Editing a minibinder against a thioredoxin family protein

The target is a thioredoxin family protein from Micromonospora: MVQTRKRRAPARPAHGRAQGFDAERPAAEERTSVIEVWYFDGCPSHEVFMPHLRALLDAAGVDERIHERAVETDVDAQAHRFLGSPTLRIDGVDIDPTAGQRTDYGLQCRLYPAPDGVRGTPPDEWILAALQRRGSALAAD

The starting minibinder is: SMTIEELFAEVERRLAAKPPEEVAKAAEQYEVLKNYTEENIKRNGSLSDWSEEEIREALEELIEELQ

The two are predicted to dock like this:
Amino acid sequence: MVQTRKRRAPARPAHGRAQGFDAERPAAEERTSVIEVWYFDGCPSHEVFMPHLRALLDAAGVDERIHERAVETDVDAQAHRFLGSPTLRIDGVDIDPTAGQRTDYGLQCRLYPAPDGVRGTPPDEWILAALQRRGSALAAD
Amino acid sequence: SMTIEELFAEVERRLAAKPPEEVAKAAEQYEVLKNYTEENIKRNGSLSDWSEEEIREALEELIEELQ
Repeated sequence: MVQTRKRRAPARPAHGRAQGFDAERPAAEERTSVIEVWYFDGCPSHEVFMPHLRALLDAAGVDERIHERAVETDVDAQAHRFLGSPTLRIDGVDIDPTAGQRTDYGLQCRLYPAPDGVRGTPPDEWILAALQRRGSALAAD
Repeated sequence: SMTIEELFAEVERRLAAKPPEEVAKAAEQYEVLKNYTEENIKRNGSLSDWSEEEIREALEELIEELQ
């Protein structure tokens, strides 16, 4: 089955409640480009992944910051559709093309396939492919 | 078809039957899968159907590799 989902859109209806009463959120969507790593504190795979991702981004000429998002509770994991640590989202889209078919959110480790086995971090080829698609999309604006 | 527990036991048996240096990568993969499974059962009480299928496939690949 080919993954066609992008962004974290599907979770909005169930968790659309306001996190607070302080300020209305500005109109979203002004950022067309963001790189996020979601994790739980103390995840060894997250610790290893951050410098690796930086090196891949640098090699690809992507000078953007990596925005780290801590998931502290199971409630937060459900709210953010967090499949486990680490989760990489590029422009809101999970790096795993099949992630949209999963609903097993939790404050948990995440397992990824790799060319030579299984790992606790996303395969390089998924990351590089997503960056190539971004490069094409950037030309549109 | 084997259960997840039976698959873990089979991989462990095959790892033990070979010199550690010949199976170092497979042993590392086994540890990743074992820790993932134990942690998720600890946190969530069980594996999801999706996680169970993923772990099964990975264990079956290890068994093939350790022939």

Every structure and binding effect described here is a computational prediction, not a measurement.

What is the predicted binding consequence of the binder edit E39G? Improvement. Glu39, in the binder's second helix, only grazes target Cys109, and glycine makes no steady contact. Binder Trp50 gains packing on target Pro113, but the local contacts do not explain the benefit. This mutant becomes the parent sequence, the best so far, on which further edits are made and judged.

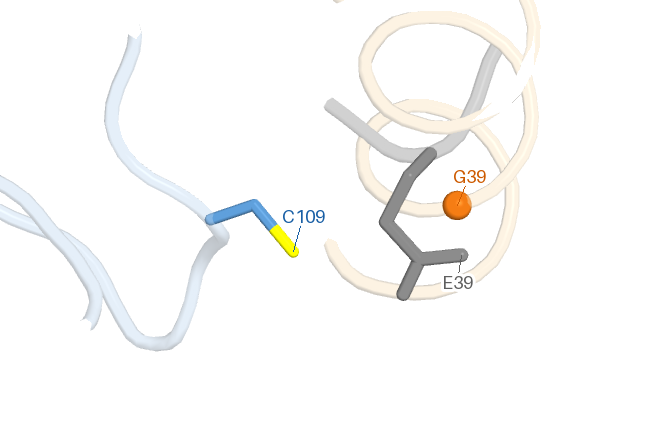
E39G beside target Cys109, with the old side chain in gray, the new residue in orange and the target in blue. These views use one predicted model apiece and draw its polar contacts as dashes; the text follows the consensus of the predictions, so the two can differ.

Could you tell me whether Y36L improves affinity for the target? No, predicted affinity drops. Tyr36, in the binder's second helix, lies against target Cys109, Arg110 and Leu111, while leucine here reaches only Leu111. Elsewhere, binder Trp50 trades target Pro113 for Asp104, and binder Ile55 meets target Leu111. Reduced coverage of the target loop may be the cost in this background. Tyrosine stays.

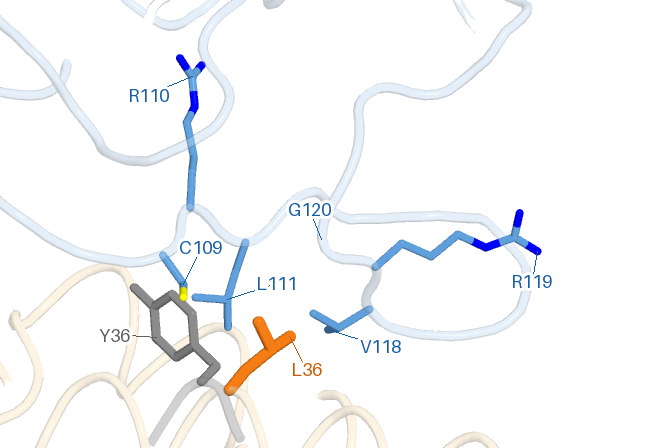
Y36L with target Cys109 to Leu111 and Val118 to Gly120.

Does L33F hurt binding? Yes, it is predicted to hurt badly. Leu33, in the binder's second helix, rests on the hydrophobic side chains of target Leu111 and Val118. With phenylalanine, the binder cannot be placed reliably on the target. The rigid ring may be too bulky, though there are no dependable new contacts to check. Leucine is retained.

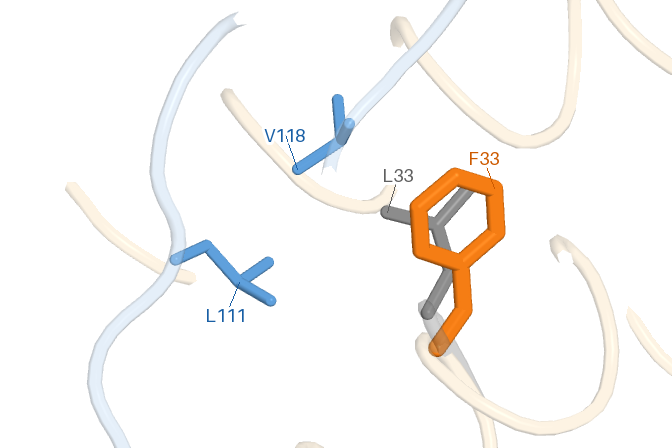
L33F with target Leu111 and Val118.

Could you let me know whether V32M+N40Y is likely to hurt the interaction? Yes, it is predicted to weaken it. In the binder's second helix, Val32 touches target Arg119, while Asn40 sits against target Gln108 and Cys109 and hydrogen bonds to the Cys109 backbone. The mutant's binding arrangement is uncertain. Losing that compact amide could matter, but either enlargement might be responsible. Neither edit is kept.

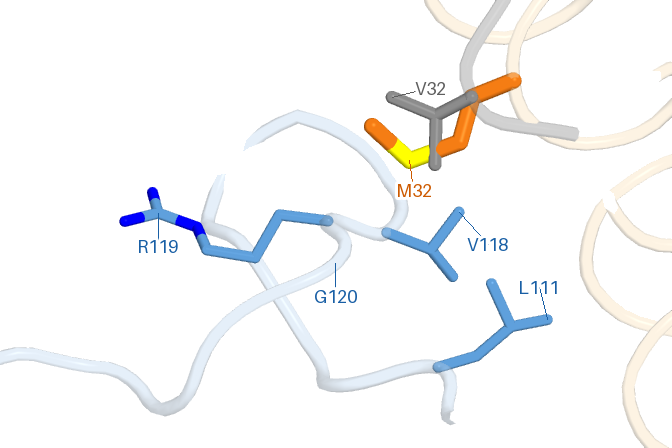
V32M with target Leu111, Val118, Arg119 and Gly120.

I'm tempted to drop R43K from the panel. Would that mean missing a better binder? No, predicted binding declines sharply. Arg43, in the binder's second helix, lies against target Phe40 and Leu107 and hydrogen bonds to the Leu107 backbone. Lysine preserves the charge but yields no trustworthy complex, suggesting that arginine's flat guanidinium group offers more than charge alone. Arginine stays.

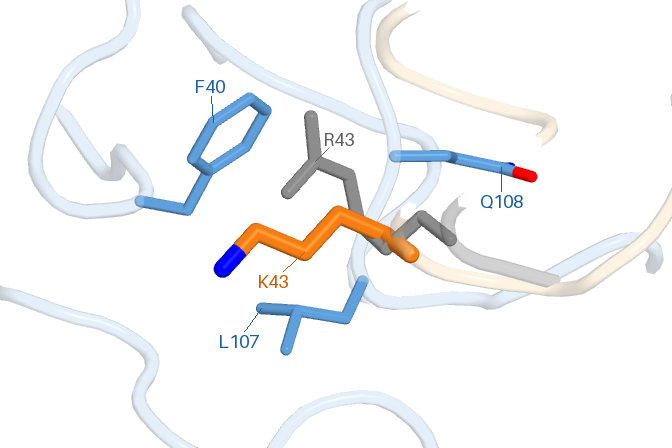
R43K with target Phe40, Leu107 and Gln108.

What word describes the predicted effect of N35F+S51Q+E54V? Improvement, and a large one. In the binder's second helix, Asn35 has no steady partner, whereas Phe35 meets target Pro44. In its third helix, Ser51 only brushes target Asp104, while the longer Gln51 hydrogen bonds to target Gln108 and leans on Leu111. Binder Val54 keeps glutamate's contact with target Pro113 and adds Val118, putting a nonpolar group on a nonpolar patch.

Binder Tyr36 also gains a hydrogen bond to target Ser45 and exchanges Arg110 for Gly120, and binder Ile55 reaches target Leu111. Each edit is chemically plausible, but none can be credited alone. All three enter the parent sequence.

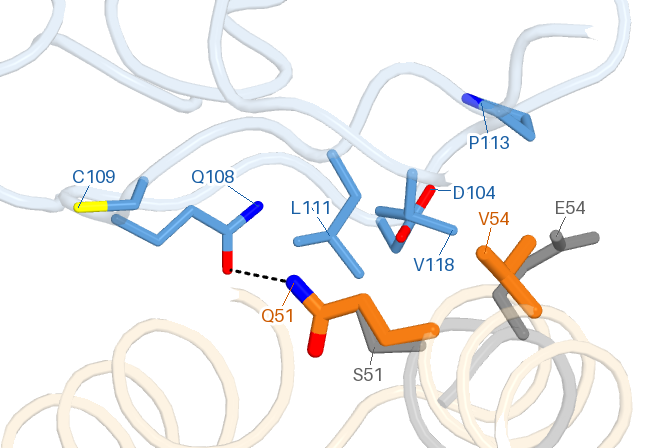
E54V and S51Q with target Asp104, Gln108, Leu111, Pro113 and Val118.

Would you tell me whether Q29Y+V32Y+R43I improves affinity? No, computed affinity falls steeply. All three sit in the binder's second helix. Tyr29 keeps glutamine's hydrogen bond to the target Val118 backbone but loses its packing on Gly117 and Val118. Binder Tyr32 rests on target Arg119 and bonds to the Gly120 backbone, where valine only skims the surface. Binder Ile43 touches target Leu107 instead of Phe40. New contacts evidently need not offset lost ones, and the parent sequence stands.

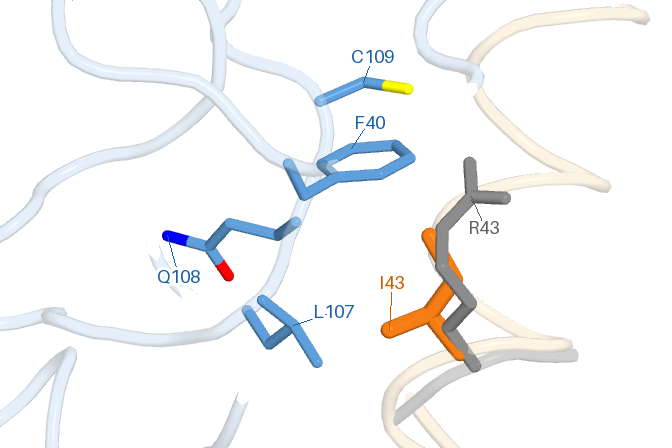
R43I near target Phe40 and Leu107, with the old binder laid onto the new pose.

Does Y36T hurt binding? Yes, modelled binding weakens. Binder Tyr36 now hydrogen bonds to target Ser45 and covers Cys109, Leu111 and Gly120. Threonine keeps only Leu111. It also carries a hydroxyl, but is probably too short to span this surface, and is not adopted.

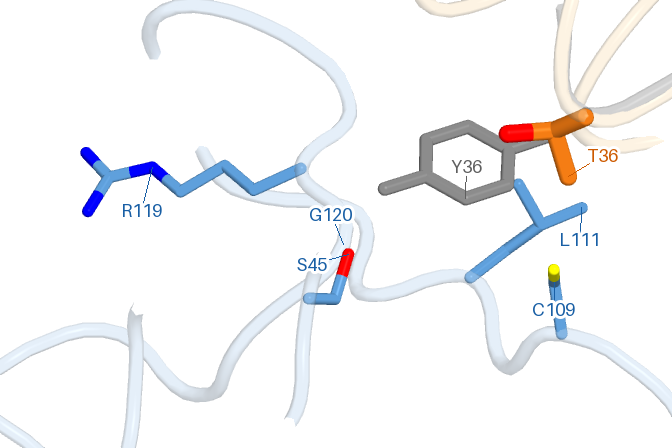
Y36T with target Ser45, Cys109, Leu111 and Gly120.

Is S48E likely to hurt the interaction? Yes, a severe loss is predicted. Ser48, in the loop between the binder's second and third helices, touches and hydrogen bonds to target Asp104. Glutamate holds no steady contact, plausibly because the two carboxylates repel. The whole binder shifts: its Tyr36 leaves target Ser45 and Cys109 to bond with Asp104, and its Gln29 loses target Gly117. Serine stays.

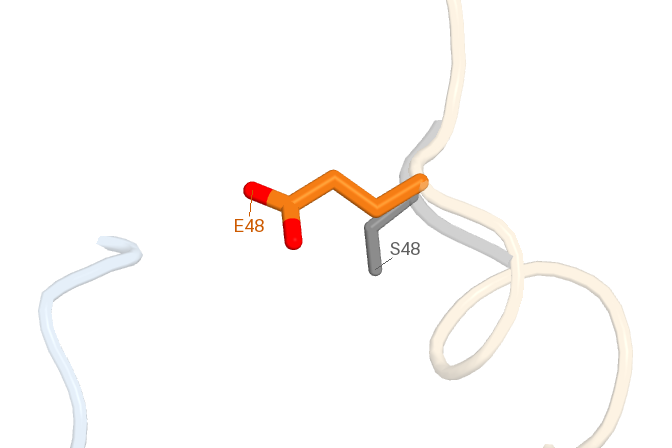
S48E, with the old binder laid onto the new pose and no target residue close enough to draw.

If I drop L33E+R43W from the panel, do I miss a better binder? No, drop it, since predicted binding is far weaker. Binder Leu33 sits against target Val118, which glutamate hardly reaches, and a charge is a poor match for that nonpolar surface. Binder Trp43 retains arginine's contact with target Phe40, while binder Gln51 loses its hydrogen bond to target Gln108. The two edits' effects cannot be separated.

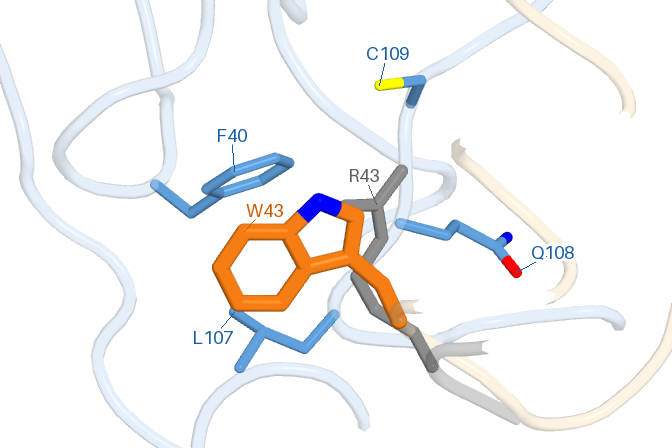
R43W with target Phe40, Leu107, Gln108 and Cys109.

What is the computed consequence of Q29A? Decline. Binder Gln29 lies along target Gly117 and Val118 and hydrogen bonds to the Val118 backbone. Alanine makes no lasting contact, presumably lacking both the reach and the polar group to engage this strand. Glutamine remains.

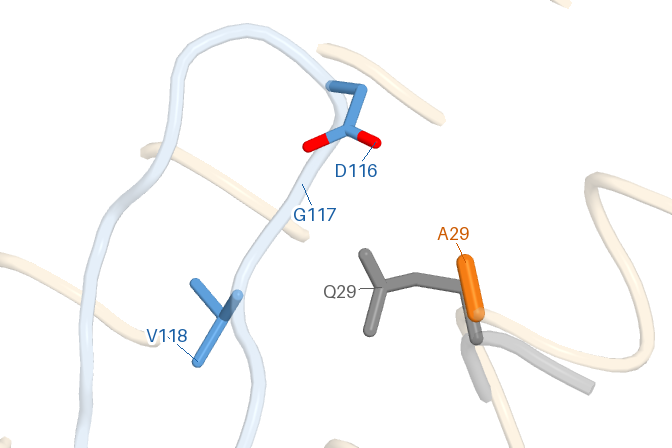
Q29A with target Asp116, Gly117 and Val118.

May I ask whether A58M improves affinity? No, predicted affinity drops greatly. Ala58, in the binder's third helix, just brushes target Val118. Methionine packs against it, as binder Val32 now does, but binder Gln51 loses target Leu111. Extra bulk may disturb the neighboring fit, although the contacts hardly explain so large a loss. The edit is set aside.

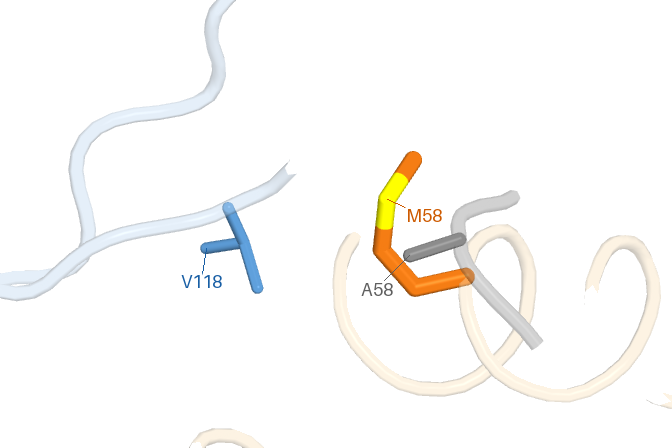
A58M beside target Val118.

Does F35M+W50M+V54M hurt binding? Yes, the predicted damage is large. Binder Met35 loses phenylalanine's contact with target Pro44. Trp50, in the binder's third helix, spans target Arg102, Leu111 and Pro113, whereas Met50 touches Arg102 and Asp104. Binder Met54 meets target Leu111 instead of Pro113 and Val118. Flexible chains may replace the rings and compact valine poorly, even though binder Lys25 and Asn40 gain contacts. The parent sequence is unchanged.

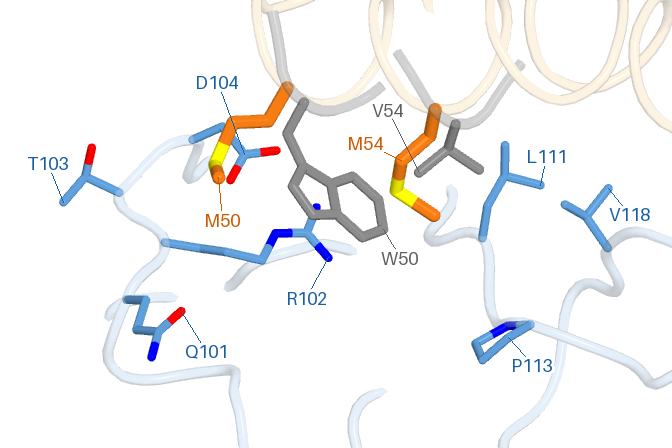
W50M and V54M with target Arg102, Asp104, Leu111, Pro113 and Val118.

Could you say whether Y36H+S48K+Q51S is likely to hurt the interaction? No, it is predicted to stay about the same. Binder His36 preserves tyrosine's packing but loses the hydrogen bond to target Ser45. Binder Lys48 gives up serine's bond to target Asp104, yet stays against that oppositely charged residue, touches Gln108 and bonds to the Tyr105 backbone. Binder Ser51 only grazes glutamine's partners, target Gln108 and Leu111. Gains and losses may cancel, and none of the edits is carried forward.

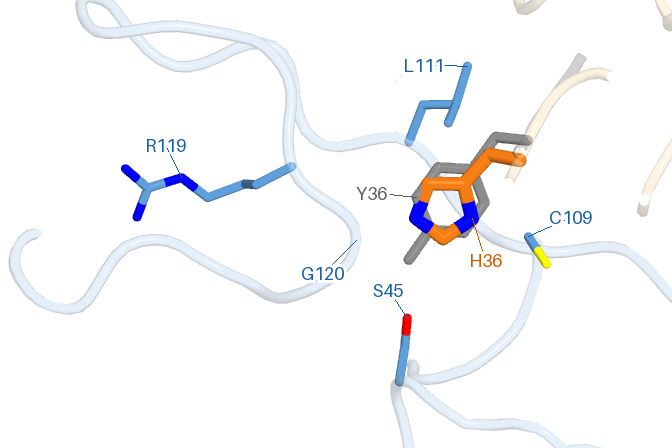
Y36H with target Ser45, Cys109, Leu111 and Gly120.

I'm tempted to leave out G39E. Would I miss a better binder? Yes, keep it, since it is predicted to bind better. The restored binder Glu39 brushes target Cys109, where glycine has no steady contact. The opposite edit is favored in the starting sequence, so the preference may depend on the surrounding residues. The contacts do not explain the reversal. Glu39 rejoins the parent sequence.

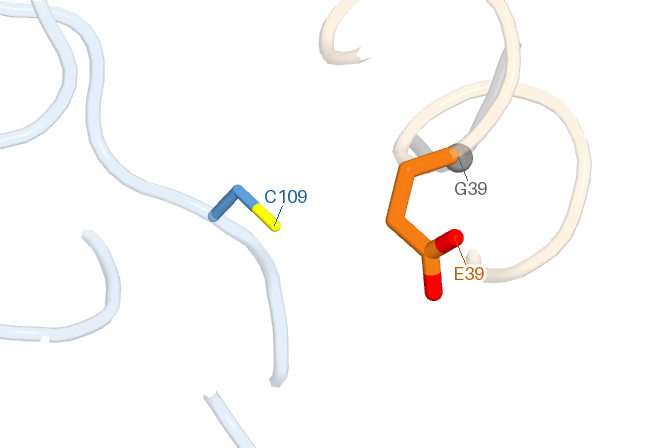
G39E beside target Cys109.

Which word sums up the predicted effect of Y36N+R43T? Decline. Binder Asn36 holds only target Leu111, losing tyrosine's contacts with Ser45, Cys109 and Gly120. Binder Thr43 bonds to the target Leu107 backbone but gives up Phe40. The shrunken footprint at position 36 recalls Y36T, though either edit could contribute. Both are left behind.

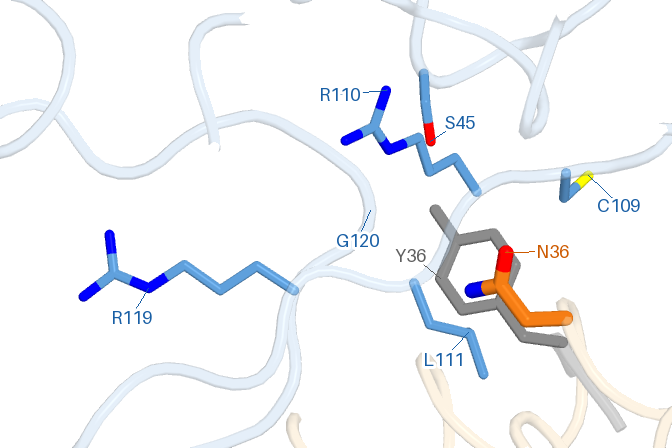
Y36N with target Ser45, Cys109, Leu111 and Gly120.

Could you tell me whether Y36L+S48N improves affinity? Yes, predicted affinity improves. Binder Leu36 gives up target Ser45 and Cys109 but keeps Leu111 and Gly120 and adds Arg119. Binder Asn48, neutral and polar like serine, maintains the hydrogen bond and packing with target Asp104. Binder Phe35 regains target Pro44, and binder Asn44 switches its hydrogen bond from target Gln108 to the Leu107 backbone. Y36L alone is unfavorable in the earlier parent sequence, where leucine reaches only target Leu111, so the gain could reflect the changed background, S48N or both. Both edits are kept.

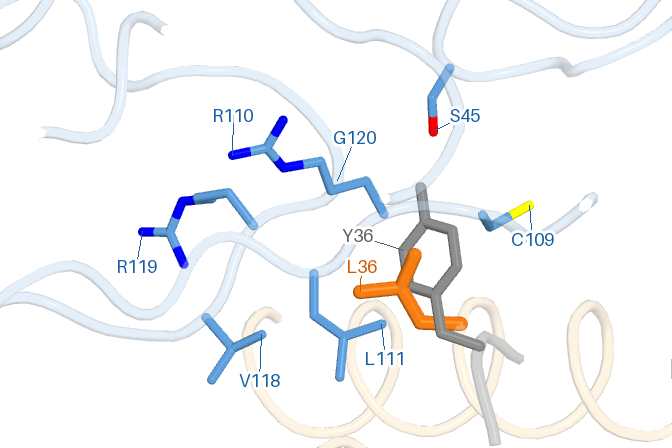
Y36L with target Ser45, Cys109, Leu111, Arg119 and Gly120.

The best design overall is the starting sequence with N35F+Y36L+S48N+S51Q+E54V. It has a confidently modelled interface and is predicted to bind far better than the start: SMTIEELFAEVERRLAAKPPEEVAKAAEQYEVLKFLTEENIKRNGSLNDWQEEVIREALEELIEELQ

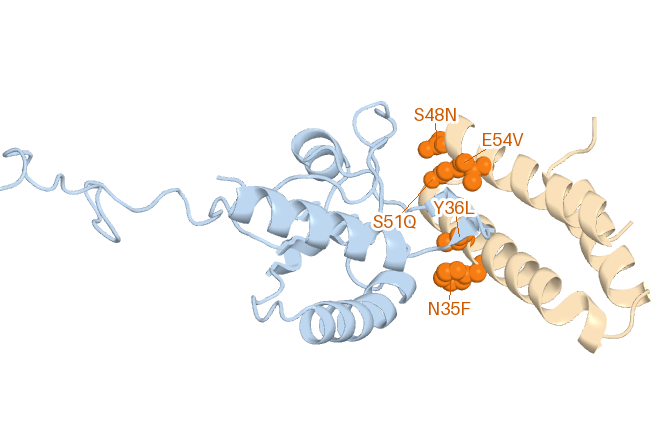
The final complex, with the target in pale blue, the binder in pale orange and side chains that differ from the start as orange spheres.

The predictions favor a binder that covers target Leu111, Pro113 and Val118 with well-fitted hydrophobic side chains, here Leu33, Trp50, Val54 and Ile55, and sets Phe35 against target Pro44. Binder position 36 does best when it reaches beyond target Leu111, as tyrosine does and leucine can in a suitable background. Support for binder Phe35, Trp50, Gln51 and Val54 comes from contacts and combined edits only.

Around that core, the predictions favor neutral hydrogen bonding groups on the binder: Gln29 to the backbone of target Val118, Asn40 and Asn44 to the backbones of target Cys109 and Leu107, Gln51 to target Gln108, and serine or asparagine at 48 to target Asp104. Arginine is preferred at binder position 43, against target Phe40 and Leu107, while the choice at 39 depends on context. They disfavor glutamate facing target Asp104, extra bulk at binder positions 33 and 58, short side chains at 29 and 36, and lysine as a stand-in for Arg43.